Reading the interface between a nanobody and a blue copper protein

The surface covered by this nanobody was a patch of loops and neighboring strand residues on a blue (type 1) copper domain-containing protein from Methanomicrobia. It mixed methionines, valines and prolines with glycines and polar side chains.

Target sequence: MVAITLTAEGMAFDTKEITVPAGSPVEMTFENRDTGVPHNFALYRDSSAAEKFFAGEVITGPKTVTYTFTAPSGKGRFFFRCDVHPKMMTGAFVTT

Starting nanobody: QVQLQESGGGLVQAGGSLRLSCAASGSIYIINVMGWYRQAPGKEREFVATITIDGITDYADSVKGRFTISRDNAKNTVYLQMNSLKPEDTAVYYCAVFARRISNPNDWSPYWGQGTQVTVSS

Here is the predicted structure of the unmutated complex.
Amino acid sequence: MVAITLTAEGMAFDTKEITVPAGSPVEMTFENRDTGVPHNFALYRDSSAAEKFFAGEVITGPKTVTYTFTAPSGKGRFFFRCDVHPKMMTGAFVTT
Amino acid sequence: QVQLQESGGGLVQAGGSLRLSCAASGSIYIINVMGWYRQAPGKEREFVATITIDGITDYADSVKGRFTISRDNAKNTVYLQMNSLKPEDTAVYYCAVFARRISNPNDWSPYWGQGTQVTVSS
Repeated sequence: MVAITLTAEGMAFDTKEITVPAGSPVEMTFENRDTGVPHNFALYRDSSAAEKFFAGEVITGPKTVTYTFTAPSGKGRFFFRCDVHPKMMTGAFVTT
Repeated sequence: QVQLQESGGGLVQAGGSLRLSCAASGSIYIINVMGWYRQAPGKEREFVATITIDGITDYADSVKGRFTISRDNAKNTVYLQMNSLKPEDTAVYYCAVFARRISNPNDWSPYWGQGTQVTVSS
């Protein structure tokens, strides 16, 4: 189990890149610090969002939840975003 | 403190238009994102539209093509042009800005307006 944290604050994630071993089970602590604002974390193959690997429950801040998912099995660079704010809140999910 | 002043709500018939505006004041703040959220009775507050200082926009799927967000950076004012209004657009519309004090680069916070009622009759 790979334990990571991700924070949403000011309409931004606190990192633009997450790196984990390919195929690893991930336990993500997701903290939404934006009072009254809905955010989540969702993981896709690329920016088209056509292939979804994971989409977390949308939470309205301030709130913290745990997301559990399996990282993509192949090595590569994948796309994560907030599904509520898909253009302005994005980043790369890298598997090694 | 960021102060928000919303205007432009009201009663309109389906198919009609309204333009909301929200002016943000606070000379010691930097505002990076401005936007609109709405809440109908008995429902959770939902995203409508946002715009960054650089002009990047996001829209909820339910309003895309009908609503247009814009901002005047010199006036710290955000606008929502709402066209082709439907009864399901009836809600209190809240202005939100994401701002930090000039002196504190790591303290981004949302600030909320009091809301303006939009009512769309059939």

All structures and outcomes here came from computation, and none was measured at the bench. Numbering runs sequentially along each chain, without an antibody scheme. Every mutation was in the binder, and each candidate was built on the running best and compared with it.

1. The first candidate combined D58->W and P110->K. In CDR2, D58 lay against target H85 through M88 and hydrogen-bonded to the backbone of K87 and M88, while P110 in CDR3 rested on target D34, T35 and V37. The variant was predicted to bind far worse. It could not be placed reliably on the target. Losing the hydrogen bonds or putting a charge beside a valine could each have been responsible.

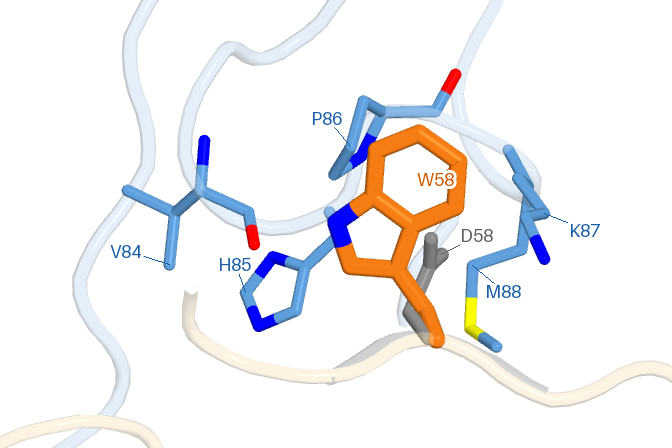
D58->W overlaid on the earlier pose near target V84 through M88, with the old side chain gray, the new one orange and target residues blue. Dashes in these pictures mark polar contacts in a single prediction; the text counts only contacts that most of the models share.

2. W108->N replaced a CDR3 tryptophan that leaned on target G10. The model had this candidate outperforming the starting design, and it became the running best. N108 kept the contact and added a hydrogen bond to the G10 backbone. Elsewhere, binder V33 reached target M88 and binder Y37 lost target V37. Glycine leaves its backbone accessible, so a small amide plausibly suited it better than a large ring.

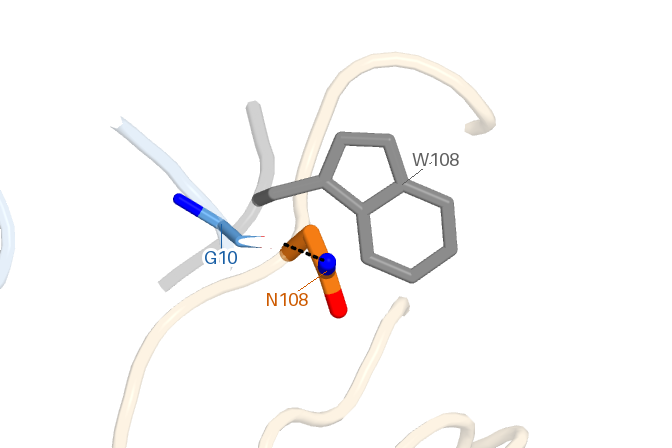
W108->N beside target G10.

3. T50->P and I51->V changed adjacent CDR2 residues, with T50 resting on target M88 and I51 only grazing it. Relative to the running best, predicted binding deteriorated sharply. Both replacements kept those contacts, but binder V33 left target M88 and the hydrogen bond from the binder's T57 backbone to target K87 disappeared. Proline may have distorted the strand leading into CDR2, although its effect was not separated from the valine's.

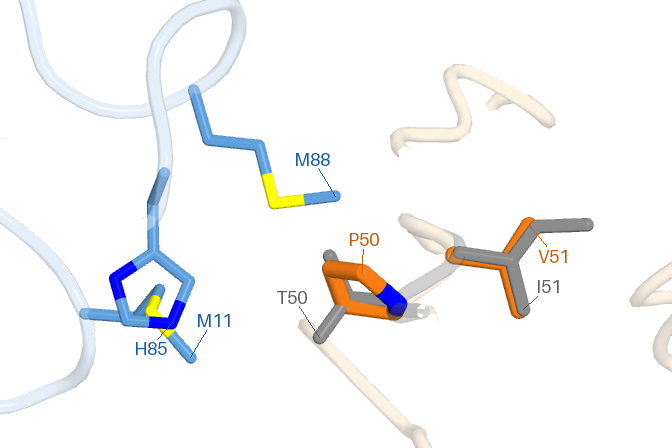
T50->P and I51->V with target M11, H85 and M88.

4. D58->N put an amide in place of the carboxylate that sat against target H85, P86 and K87 and bonded to the K87 and M88 backbone. The predicted affinity trailed that of the running best by a wide margin. No dependable pose emerged. Asparagine is almost the same size as aspartate, so the likely requirement was a charged group with both oxygens able to accept hydrogen bonds from backbone NH groups.

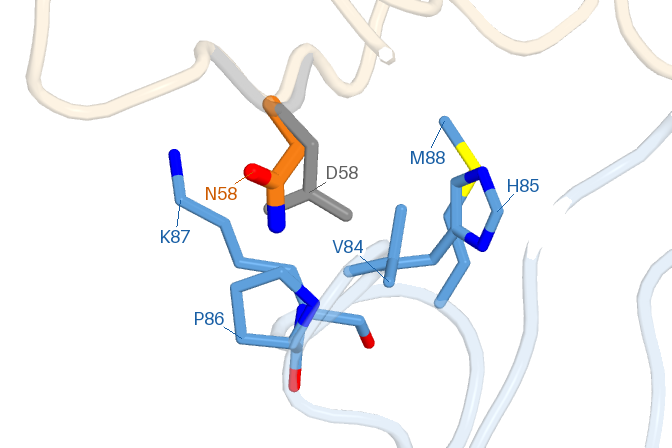
D58->N overlaid on the earlier pose near target V84 through M88.

5. D58->P exchanged the same aspartate, with its bonds to the target's K87 and M88 backbone, for a rigid ring. The computed effect was a severe weakening of binding. The binder's placement became uncertain. Proline has no side-chain acceptor and may also have strained the binder's own backbone.

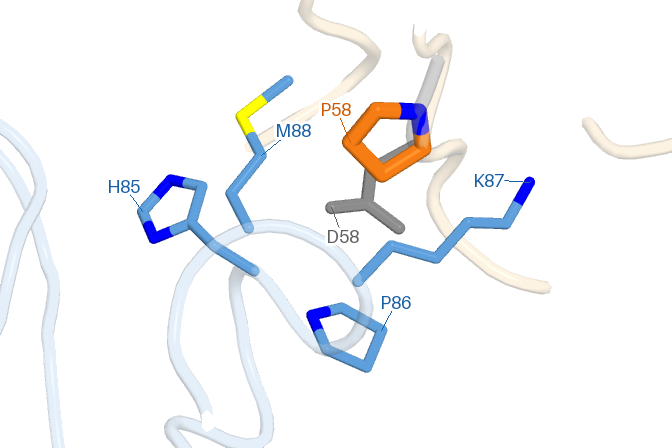
D58->P overlaid on the earlier pose near target H85 through M88.

6. D58->Q came with N108->D, changing the residues that hydrogen-bonded to the target backbone at K87 and M88 and at G10, respectively. For this candidate, the modelled interface bound much worse. There was no trustworthy pose to inspect. Glutamine lacked the charge of D58, and D108 may have been repelled by nearby target E9, but neither was tested alone.

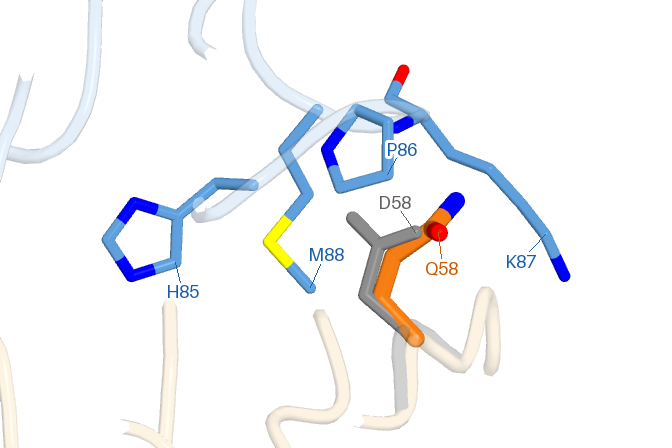
D58->Q overlaid on the earlier pose near target H85 through M88.

7. D58->Y was paired with N108->W, replacing the aspartate on the target's H85 to M88 loop and the asparagine on target G10. The variant was expected to bind far worse. The model settled on no reliable arrangement. Tryptophan at 108 had allowed a defined pose in the starting design, which made the tyrosine the likelier culprit.

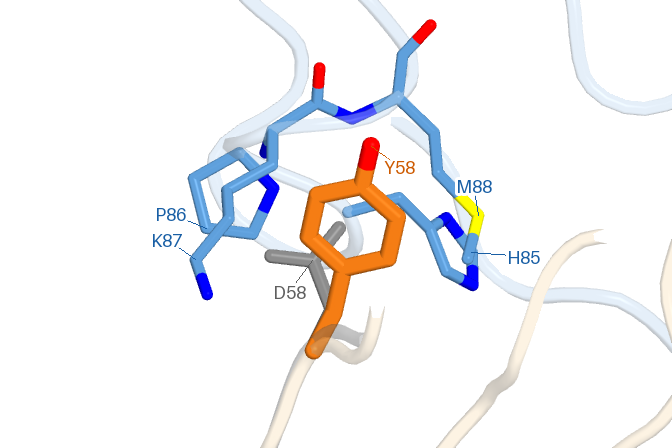
D58->Y overlaid on the earlier pose near target H85 through M88.

8. N32->K altered a CDR1 residue with no consistent contact to the target. In the predictions it overtook the running best, so it was carried forward with W108->N. K32 made no consistent contact either. Binder Y37 regained target V37, binder N108 now lay against target E9, and binder V33 lost target M88. These shifts did not clearly explain the gain, though added positive charge might have suited the acidic E9 and D34 of the target.

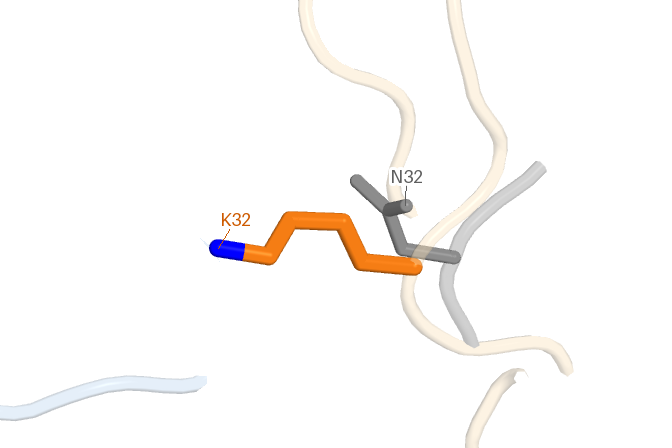
N32->K, with no target residue near enough to draw.

9. F98->N and N108->K both fell in CDR3, where F98 covered target G10, M11 and V37 and N108 touched target E9. Computed binding fell steeply relative to the running best. N98 retained only target M11, and K108 rested against target E9 with no salt bridge evident. A polar amide probably covered this greasy patch poorly, though the lysine may have contributed.

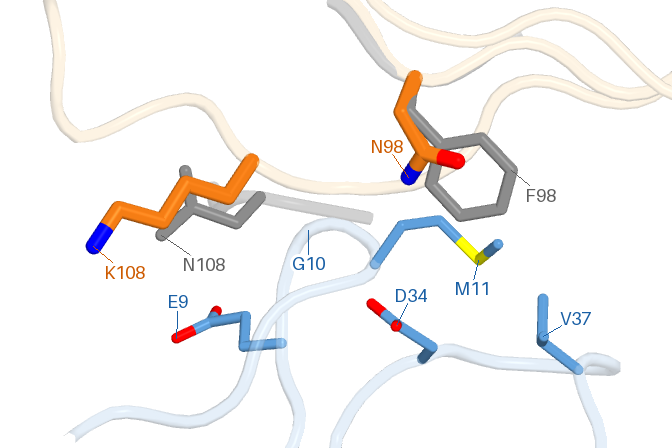
F98->N and N108->K with target E9, G10, M11, D34 and V37.

10. T52->L enlarged a CDR2 residue that touched target M88. Its predicted affinity fell short of the running best's. L52 still met target M88, binder I56 reached target K87, and binder N108 moved from target E9 back to its bond with G10. However, binder Y37 lost target V37 and binder D58 packed less against target M88. The extra bulk may have nudged the binder out of its preferred seat.

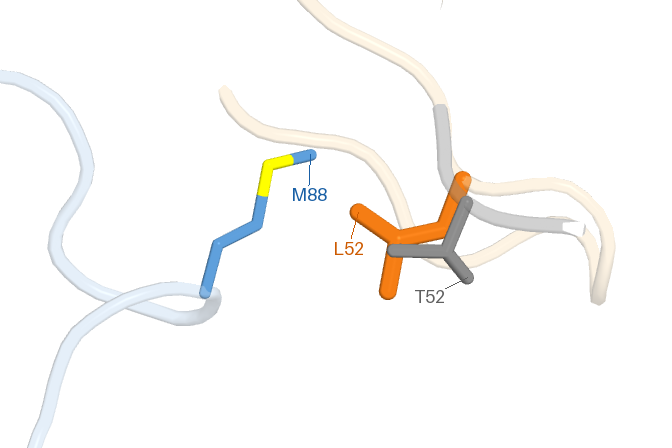
T52->L beside target M88.

11. F98->V and P110->V replaced the CDR3 phenylalanine on target G10, M11 and V37 and the proline on target D34 and V37. The pair was predicted to strengthen binding and joined the running best. V98 kept target G10 and M11, and V110 kept target D34 and V37. Binder V33, Y37 and I56 gained target M88, M11 and K87, respectively, while binder T50 and D58 lost packing on M88 and binder N108 left E9. Removing the ring may have let target M11 settle against the framework, but neither valine could be credited alone.

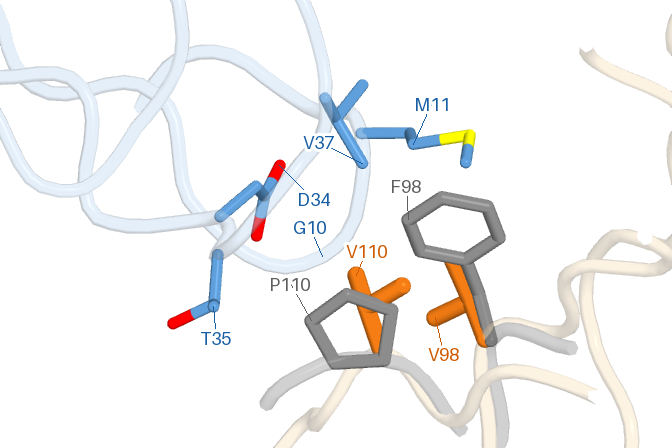
F98->V and P110->V with target G10, M11, D34, T35 and V37.

12. D58->E lengthened the acid bonded to the target's K87 and M88 backbone by one methylene. The resulting interface was computed to bind far worse. E58 still lay against target H85, P86 and K87 and kept the bond to K87, but lost the one to M88. Charge alone was evidently insufficient, and the longer chain probably put the carboxylate out of register.

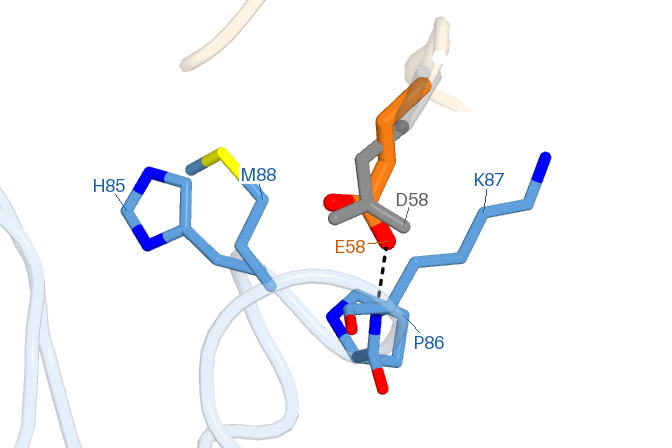
D58->E with target H85 through M88.

13. D58->F and V110->I changed the aspartate on the target's H85 to M88 loop and the valine on target D34 and V37. This variant was predicted to bind much more weakly. Its position on the target was unresolved. Phenylalanine could not replace the hydrogen bonds, which probably obscured any effect of the isoleucine.

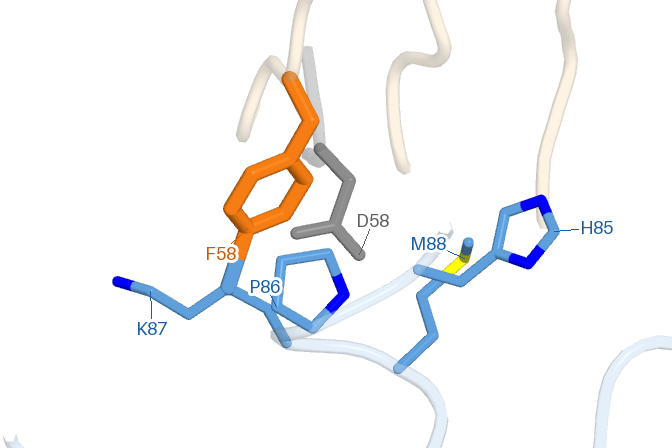
D58->F with target H85 through M88.

14. D58->K reversed the charge facing the backbone of target K87 and M88. The running best remained by far the better predicted binder. No credible pose was found. Lysine donates hydrogen bonds where acceptors seemed necessary, and it would have brought positive charge close to target K87.

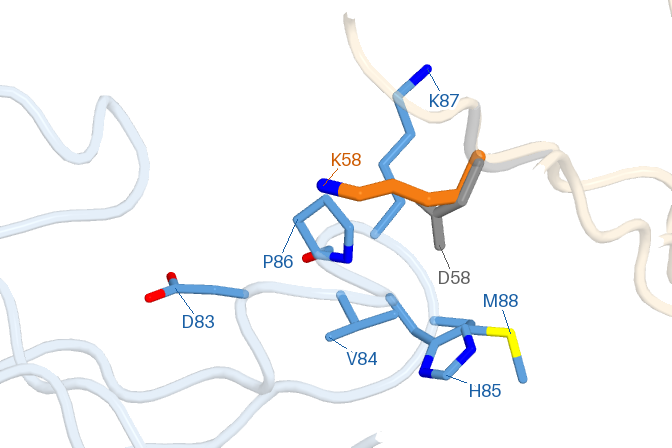
D58->K overlaid on the earlier pose near target D83 through M88.

15. D58->E was combined with N108->Y. D58 held the target's K87 and M88 backbone, whereas N108 by now only brushed target E9 and G10. Predicted binding dropped heavily against the running best. E58 again missed the M88 bond, and Y108 stayed peripheral. Binder K32 gained a bond to the target's G10 backbone and binder T50 regained target M88, while binder I56 lost target K87. The glutamate had produced a large loss by itself, and tyrosine did not rescue it.

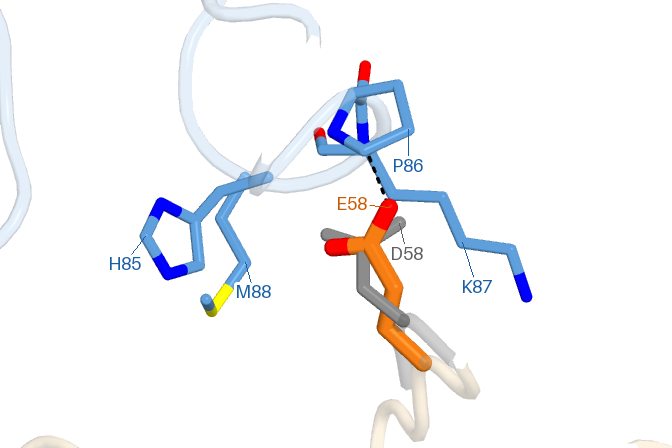
D58->E with target H85 through M88.

16. I56->V trimmed a CDR2 side chain resting on target K87. The modelled affinity roughly equalled that of the running best, which kept its isoleucine. V56 made the same contact, suggesting that the extra carbon added little against the lysine.

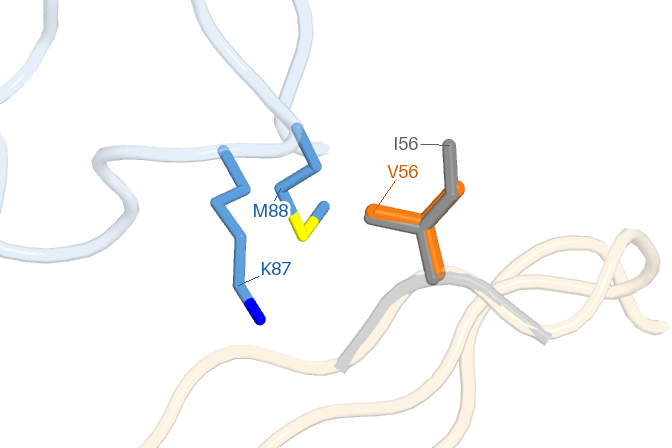
I56->V with target K87 and M88.

17. T52->I and D58->F changed the threonine on target M88 and the aspartate on the target's H85 to M88 loop. The prediction was for weaker binding. I52 only skimmed target M88, and F58 lay on target K87 and M88 without hydrogen bonds. Binder V33, F47 and I56 lost target M88, V84 and K87, respectively, binder N108 regained target E9, and binder K64 came near the like-charged target K87. Hydrophobic contact apparently replaced the aspartate's bonds only in part. Why the loss was milder than with other changes at 58 was unclear.

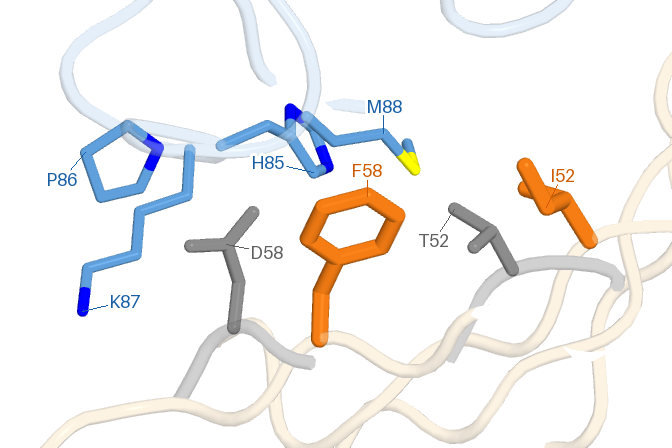
D58->F and T52->I with target H85 through M88.

18. T57->V and V98->G altered a CDR2 threonine at the fringe of target K87 and the CDR3 valine on target G10 and M11. The predicted interface bound far worse. Neither new residue held a lasting contact, and the binder shifted on the target. Glycine probably left a gap over target M11, although the two mutations were not separated.

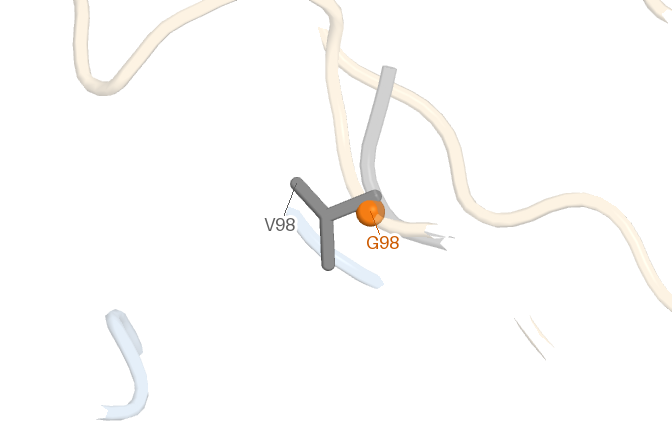
V98->G, with the old binder overlaid on the new pose and no target residue near enough to draw.

19. V98->Y put an aromatic ring where valine met target G10 and M11. The variant was predicted to bind the target much worse. Y98 lay against target E9 and G10 instead, and binder Y37 also lost target M11. Phenylalanine had reached M11 in earlier designs, so the added hydroxyl, or the changed surroundings with binder V110, may have turned this ring away.

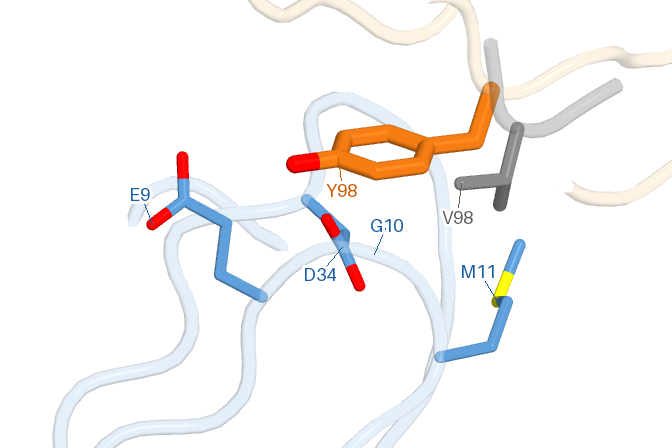
V98->Y with target E9, G10, M11 and D34.

The best design overall was candidate 11, carrying N32->K, F98->V, W108->N and P110->V. It was predicted to bind far better than the starting nanobody, with a confidently modelled interface.

Final sequence: QVQLQESGGGLVQAGGSLRLSCAASGSIYIIKVMGWYRQAPGKEREFVATITIDGITDYADSVKGRFTISRDNAKNTVYLQMNSLKPEDTAVYYCAVVARRISNPNDNSVYWGQGTQVTVSS

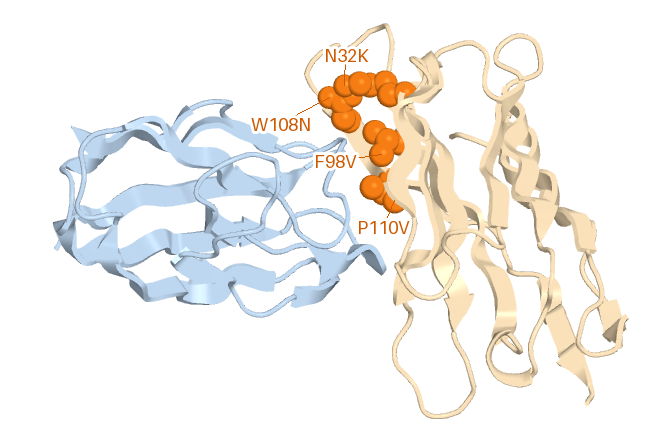
The final complex, with the target pale blue, the binder pale orange and side chains that differ from the start as orange spheres.

Above all, the predictions favored aspartate at binder position 58, with the charge and reach to bond to the backbone of target K87 and M88. Every candidate that replaced it lost ground, even with asparagine or glutamate. Nearby, they favored threonine over larger aliphatic residues at binder 52, and accepted isoleucine or valine at 56 against target K87.

They also favored compact nonpolar cover for the target's M11 and V37 patch, supplied by binder V98 and V110, with binder V33 spanning target M11 and M88. The framework carried much of the rest, though it was never varied: binder Y37 bonded to target H85 and covered M11, V37 and P38, binder F47 met target V84 and H85, and binder W112 bonded to the target's T35 backbone and covered G36 and V37. At the rim, asparagine was preferred to tryptophan at binder 108, and lysine to asparagine at 32. The predictions argued against tyrosine at binder 98 and, less directly because they came in pairs, against asparagine or glycine there and proline at 50.